Biochemist: The target is a DUF971 domain-containing protein from Burkholderiales: MIEELLIDQQREVLTLRLEDGRRIDLPDAMLRASCKCAFCESGRRKGEPPLVAEGTHIVGWESMGAAIHLKFSDGHARGIYPYPYLLTLAEAQATELPTAP

The starting nanobody, numbered sequentially along its chain, is: EVQLVESGGGLVQAGESLRLSCAASGSISNANEVGWYRQPPGKQREGVAAILTGDILLYAESVKGRFAISKANAKNTVYLQMNSLRPEDTAVYYCKVLIRTTPYWGQGTQVTVSS

Predicted starting complex, target first:
């Protein structure tokens, strides 16, 4: 489970600290691309996923119960991220790391 | 219907510490968020630290390692320990308590850090 969230504007990542001691950085640009608001989902159904500008980063947040509302530097403020969804994204990031031989 | 009163602000020199308190007039044990936000001079209000549902801690990286949020549910009080203060921490600090979907805000306490 998530114990801590760190909004790292300097590195442009959201860092998750998990109960098992893992620390996982989720790039802000990836979070923006992964937004599941109605507008972004409609675009994906049409083959037009959100375009994420270089340097996109989190500029604000707000708790929404079991989710966090993230606001981005491109003006997009519709993104609500349930904590299970953040964990799904974190697990996807972990499996993308190269395995040592 | 929850009233929040902040205290503990003031004028300090860079490197010093302050502890902010936020006394709530009602229970905060059911809050989806208890937190601290700040408004620097001429800037928009920004989040500083929060305790979210499930006791998840949230910090802005700029304060991580220097600030610590805590709460005492039995006292209906939220705290912000601020160590190693910098001039850029100068702001009005606001307490927030979110009950379901309703946010309650304090009136703010001024923190001024001189170089």

Structural biologist: All the structures and binding effects here come from computation, not measurement.

Biochemist: Do L52F in CDR2 and K96F in CDR3 together make the binder stick better?

Structural biologist: No, predicted binding is far worse. Leu52 only grazes the target's Leu5, Ser63 and Tyr83, and Lys96 its Glu62. With two phenylalanines, no reliable bound arrangement emerges, so neither change can be singled out.

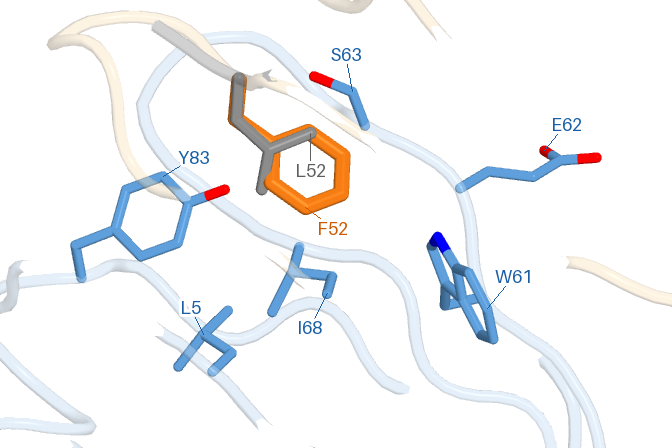
L52F, with the old side chain gray, the new one orange, and target residues including Leu5, Ser63 and Tyr83 blue. Dashes in these pictures mark polar contacts in a single prediction; the text goes by what most predictions agree on, which may be fewer bonds.

Biochemist: Does Y59F in CDR2 strengthen the binder's hold?

Structural biologist: No, predicted binding stays roughly level. Either residue pairs its backbone with the target's Leu5 and Ile7, so the hydroxyl seems dispensable. Phe59 gains contact with target Glu4, while the binder's Glu61 loses target Leu6. Tyr59 stays.

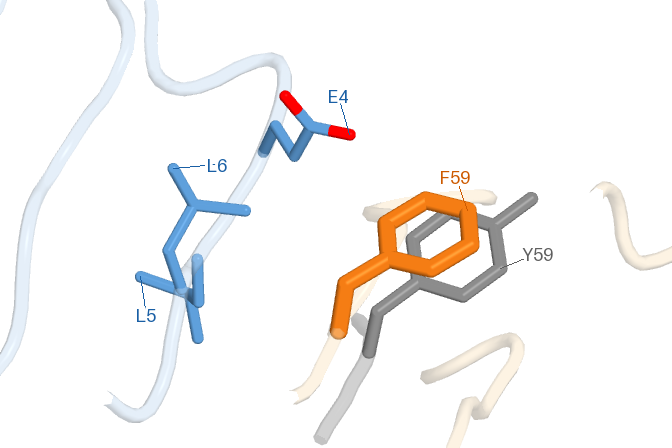
Y59F beside target Glu4, Leu5 and Leu6.

Biochemist: Does I56W in CDR2 damage binding?

Structural biologist: It does; predicted binding suffers badly. Ile56 nestles against the target's Glu4, Leu5 and Tyr83, whereas tryptophan leaves no trustworthy model of the complex. Its double ring is probably too big here.

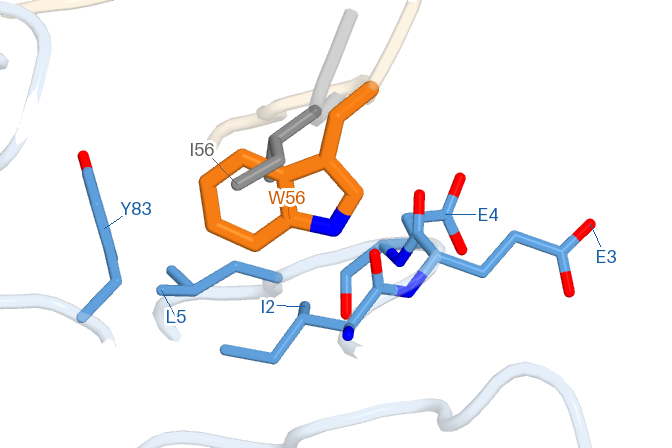
I56W near target Glu4, Leu5 and Tyr83.

Biochemist: Does E33Q in CDR1 disrupt association?

Structural biologist: No, predicted association is greatly improved. Glutamine keeps the glutamate's hydrogen bond to the backbone of target Ser63, and the binder's Thr53 gains one to that serine. With target Glu62 nearby, I infer that shedding negative charge while keeping the bond helps. This becomes the working design.

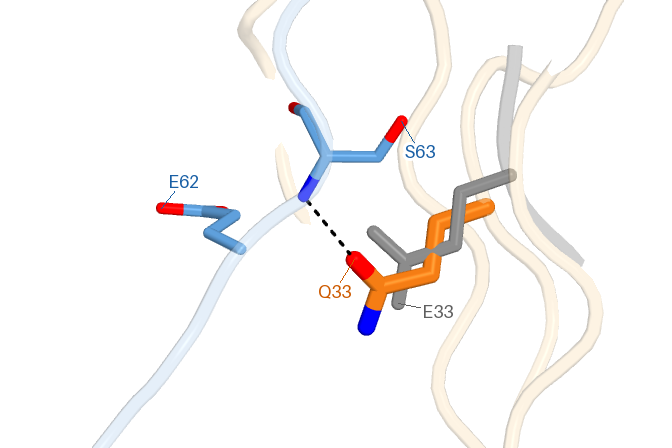
E33Q beside target Glu62 and Ser63.

Biochemist: How would binding shift with L98G in CDR3?

Structural biologist: It would likely weaken. Leu98 rests against the target's Glu62 in the working design, and glycine, having no side chain, makes no lasting contact. We leave that change behind.

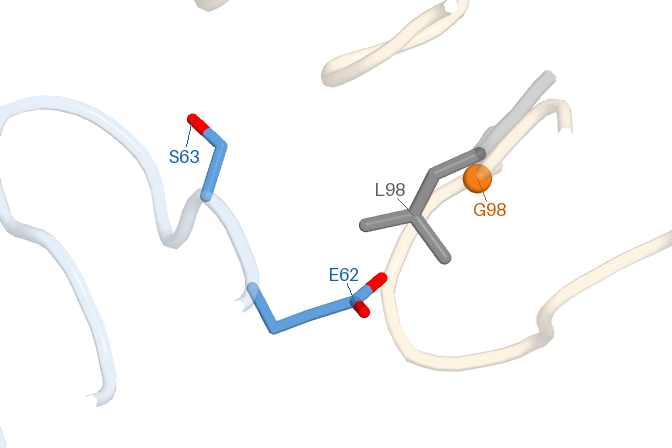
L98G beside target Glu62 and Ser63.

Biochemist: Would L98K hurt the binder's grip?

Structural biologist: No, predicted binding holds steady. Lysine trades leucine's packing for a salt bridge with target Glu62 and a hydrogen bond to the Ser63 backbone. The binder's Leu52 and Thr53 lose contacts with that serine, perhaps cancelling the gain. Leu98 stays.

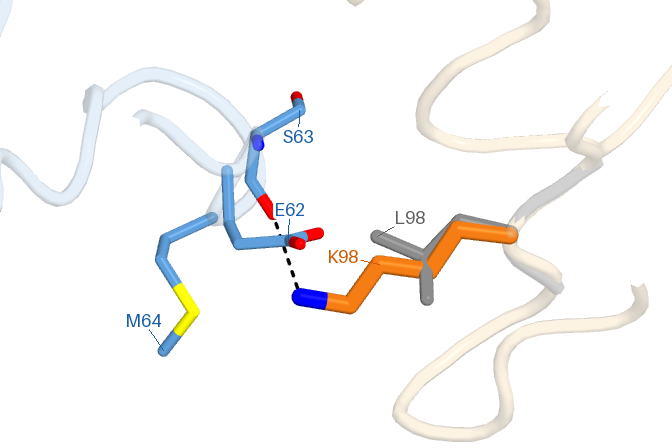
L98K near target Glu62, Ser63 and Met64.

Biochemist: Does pairing L57T in CDR2 with L98K make the binder stick better?

Structural biologist: No, predicted binding is about the same, so neither is adopted. Lys98 makes the same trade as before. Thr57 keeps leucine's backbone pairing with target Glu3 and Leu5, and an extra hydrogen bond to the Glu3 backbone brings no evident benefit.

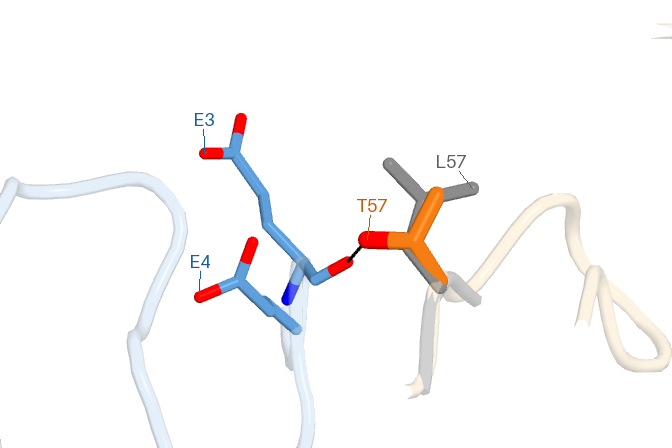
L57T beside target Glu3 and Glu4.

Biochemist: Does G54Y in CDR2, together with L98K, strengthen the hold?

Structural biologist: Yes, it strengthens predicted binding. Gly54 has no stable contact, but tyrosine lies against the target's Ala66 and Tyr83. Lys98 makes its salt bridge and hydrogen bond, and now also packs against target Glu62. Since L98K alone is neutral, the ring's added contact probably drives the gain. Both join the working design.

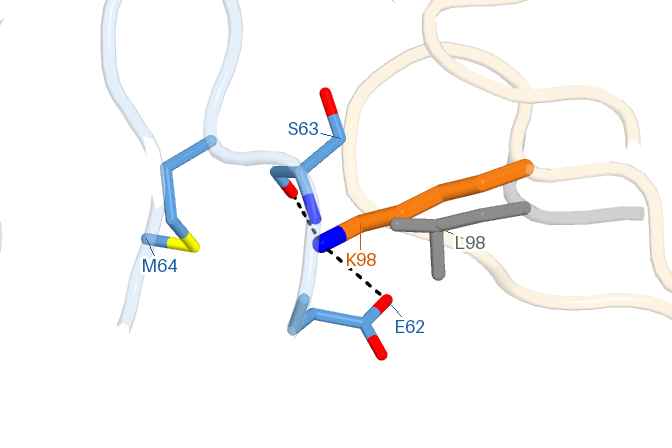
L98K alongside target Glu62, Ser63 and Met64.

Biochemist: Do L57I and Y59D damage binding?

Structural biologist: They do; predicted binding suffers, and the working design stands. Both positions keep their backbone bonds, but where Tyr59 now leans on target Glu4, aspartate puts one negative charge beside another. Repulsion and lost packing are plausible causes, though Ile57 may contribute.

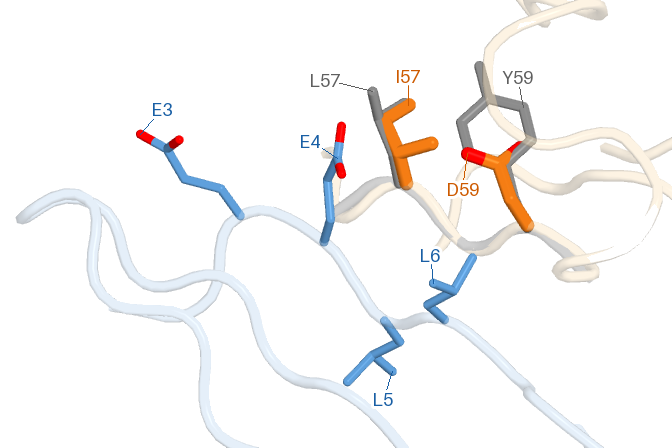
Y59D and L57I along target Glu3, Glu4, Leu5 and Leu6.

Biochemist: Does K96E disrupt association?

Structural biologist: Yes, predicted association is severely disrupted. In the working design, Lys96 forms a salt bridge with target Glu62. Glutamate loses that contact and would be expected to repel its former partner. The binder's Tyr37 and Lys64 also lose packing against target Trp61 and Glu4, respectively.

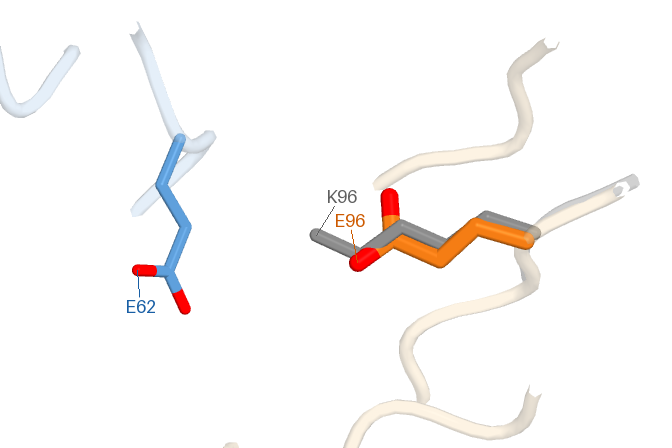
K96E near target Glu62.

Biochemist: How would binding shift with N32D in CDR1 plus L57S?

Structural biologist: It would probably not shift, and neither is kept. Residue 32 still hydrogen-bonds to target Ser63, and residue 57 to target Glu3 and Leu5. These bonds use the binder's backbone, which may explain the tolerance.

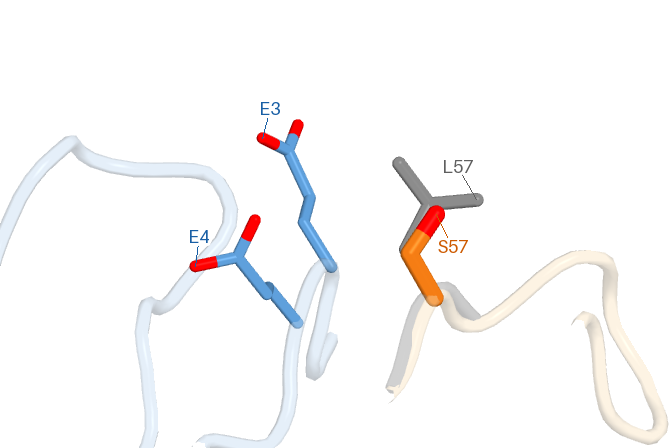
L57S beside target Glu3 and Glu4.

Biochemist: Would Q33L with D55N in CDR2 hurt the grip?

Structural biologist: Yes, the pair weakens predicted binding. Gln33 touches target Trp61 and Ser63 and bonds to the serine's backbone, while leucine retains only the Ser63 packing. Residue 55 just brushes target Glu3 either way, so I suspect the loss of glutamine, although it isn't isolated.

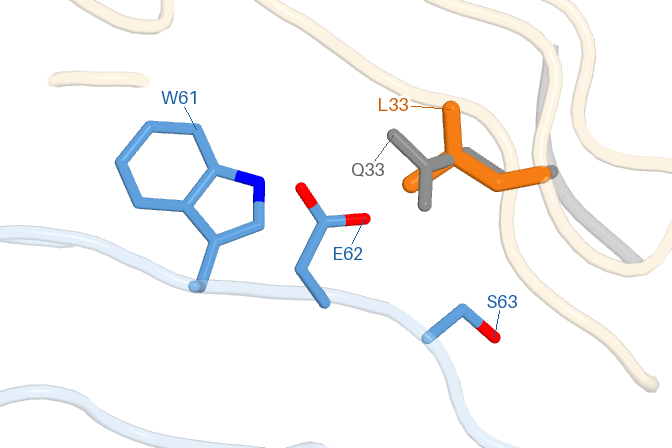
Q33L near target Trp61, Glu62 and Ser63.

Biochemist: Do K96N and K98L make the binder stick better?

Structural biologist: No, predicted binding gets worse. Both salt bridges to target Glu62 disappear, along with the bond from residue 98 to the Ser63 backbone, though Leu98 still touches Glu62. The binder's Gln33, Tyr37 and Ala50 also lose target Trp61. Leucine and lysine are comparable at 98 in an earlier design, so losing Lys96 probably matters more.

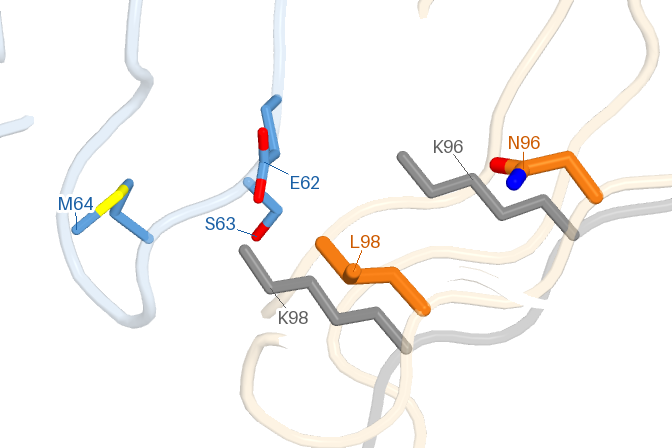
K98L and K96N near target Glu62, Ser63 and Met64.

Biochemist: Does N32I with L57T strengthen the hold?

Structural biologist: Yes, predicted binding strengthens. Ile32 keeps asparagine's backbone bond to target Ser63 and adds packing along Ser63, Met64 and Gly65. Thr57 simply preserves the backbone pairing and makes little difference in an earlier design, so isoleucine covering that loop is the likelier cause. Both enter the working design.

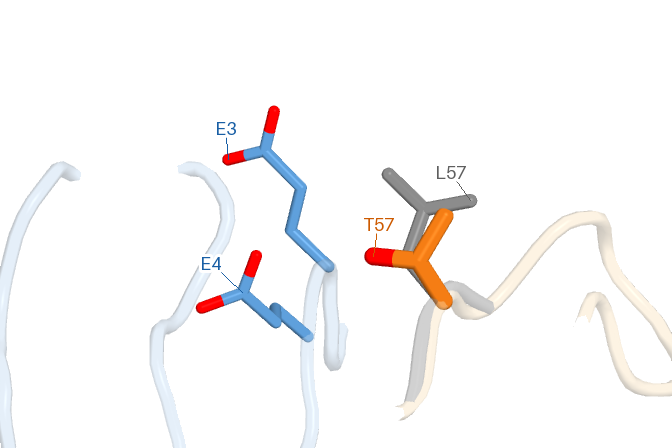
L57T next to target Glu3 and Glu4.

Biochemist: Does Q33F damage binding?

Structural biologist: It does; predicted binding falls sharply. Phenylalanine still touches target Trp61 and Ser63, but cannot make glutamine's hydrogen bond to the Ser63 backbone. Taken with glutamate and leucine, this suggests the position needs a side chain that is both polar and uncharged.

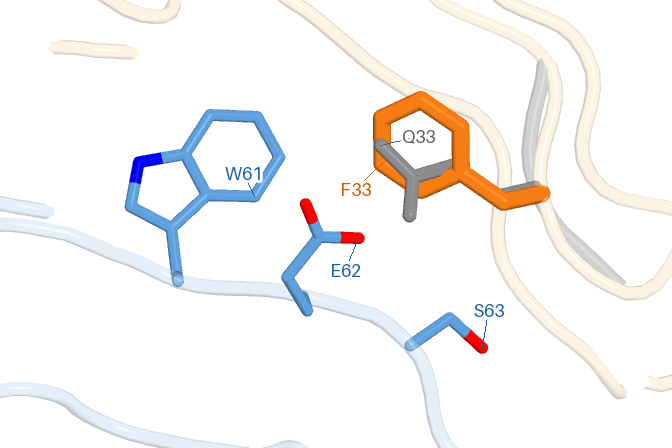
Q33F near target Trp61, Glu62 and Ser63.

Biochemist: Do Y54G and I56F disrupt association?

Structural biologist: Yes, predicted association is much weaker. Glycine gives up tyrosine's contacts with target Ala66 and Tyr83, and the binder's Thr53 loses its bond to the backbone of target Gly65. Phe56 keeps isoleucine's contacts with target Ile2, Leu5 and Tyr83 and adds Glu3. Losing Tyr54 probably hurts, and extra bulk at 56 may too.

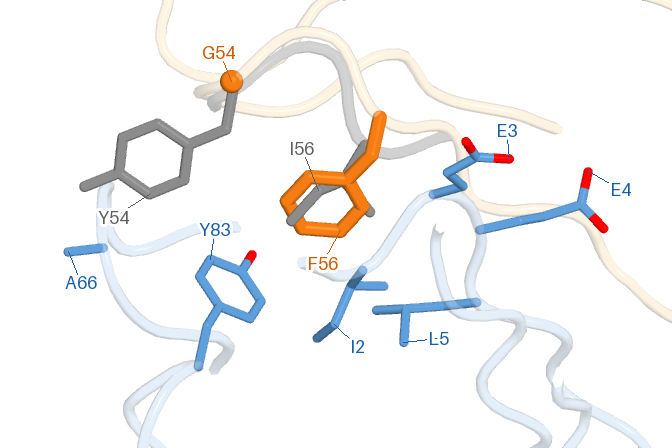
I56F and Y54G near target Ile2, Leu5, Ala66 and Tyr83.

Biochemist: How would binding shift with L58F and Y59T in CDR2?

Structural biologist: It would likely weaken a great deal. Leu58 sits against target Leu5, Ile7 and Trp61, and phenylalanine loses Leu5. Thr59 hydrogen-bonds to target Glu4 and touches Leu6, but loses tyrosine's Glu4 packing and backbone bond to Ile7. The pairing between the chains seems to fray, and either change could be responsible.

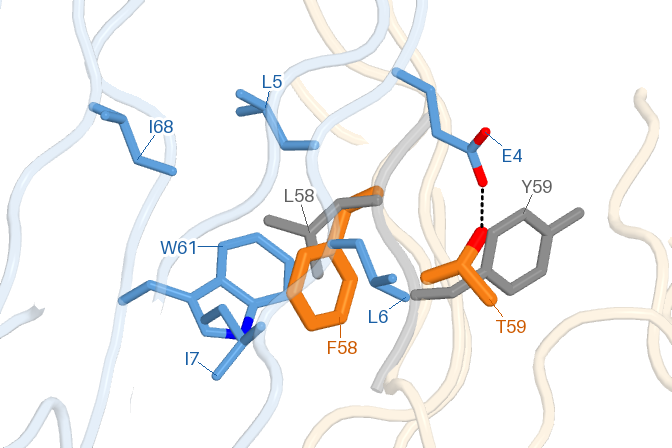
Y59T and L58F near target Glu4, Leu5, Ile7 and Trp61.

Biochemist: Which design comes out best overall?

Structural biologist: The one carrying N32I, E33Q, G54Y, L57T and L98K. Its modelled interface is confident, and it is predicted to bind far better than the start: EVQLVESGGGLVQAGESLRLSCAASGSISNAIQVGWYRQPPGKQREGVAAILTYDITLYAESVKGRFAISKANAKNTVYLQMNSLRPEDTAVYYCKVKIRTTPYWGQGTQVTVSS

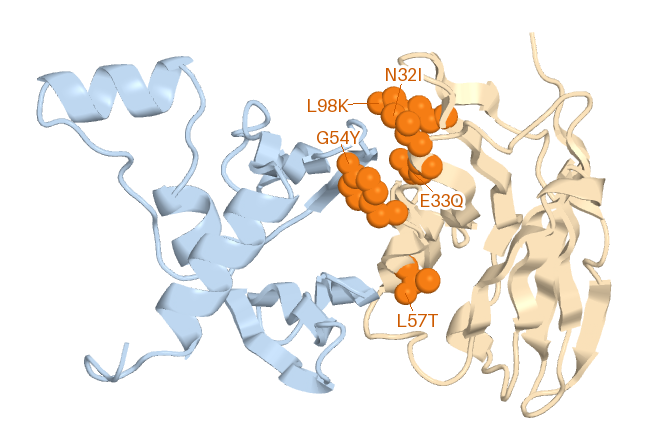
The whole final complex, with the target pale blue, the binder pale orange, and side chains that differ from the start as orange spheres.

Biochemist: So what does this target want from a binder?

Structural biologist: The predictions favor backbone pairing of binder residues 57, 59 and 61 with the target strand from Glu3 to Ile7, flanked by a salt bridge from binder Lys64 to target Glu4. Position 57 accepts leucine, threonine or serine, while 59 does well with tyrosine or phenylalanine. Aliphatic side chains at 56 and 58 cover target Leu5, and tyrosine at 54 reaches target Ala66 and Tyr83.

Along the target's stretch from Trp61 to Gly65, they favor isoleucine at binder position 32, glutamine's neutral hydrogen bonding at 33, and lysine at 96 facing Glu62. Position 98 takes lysine or leucine, but not glycine.

They argue against negative charge at 33 or 96, hydrophobic replacements for Gln33, and tryptophan at 56. On the weaker evidence of paired changes, they also discourage phenylalanine at 52, 56, 58 or 96, and aspartate or threonine at 59.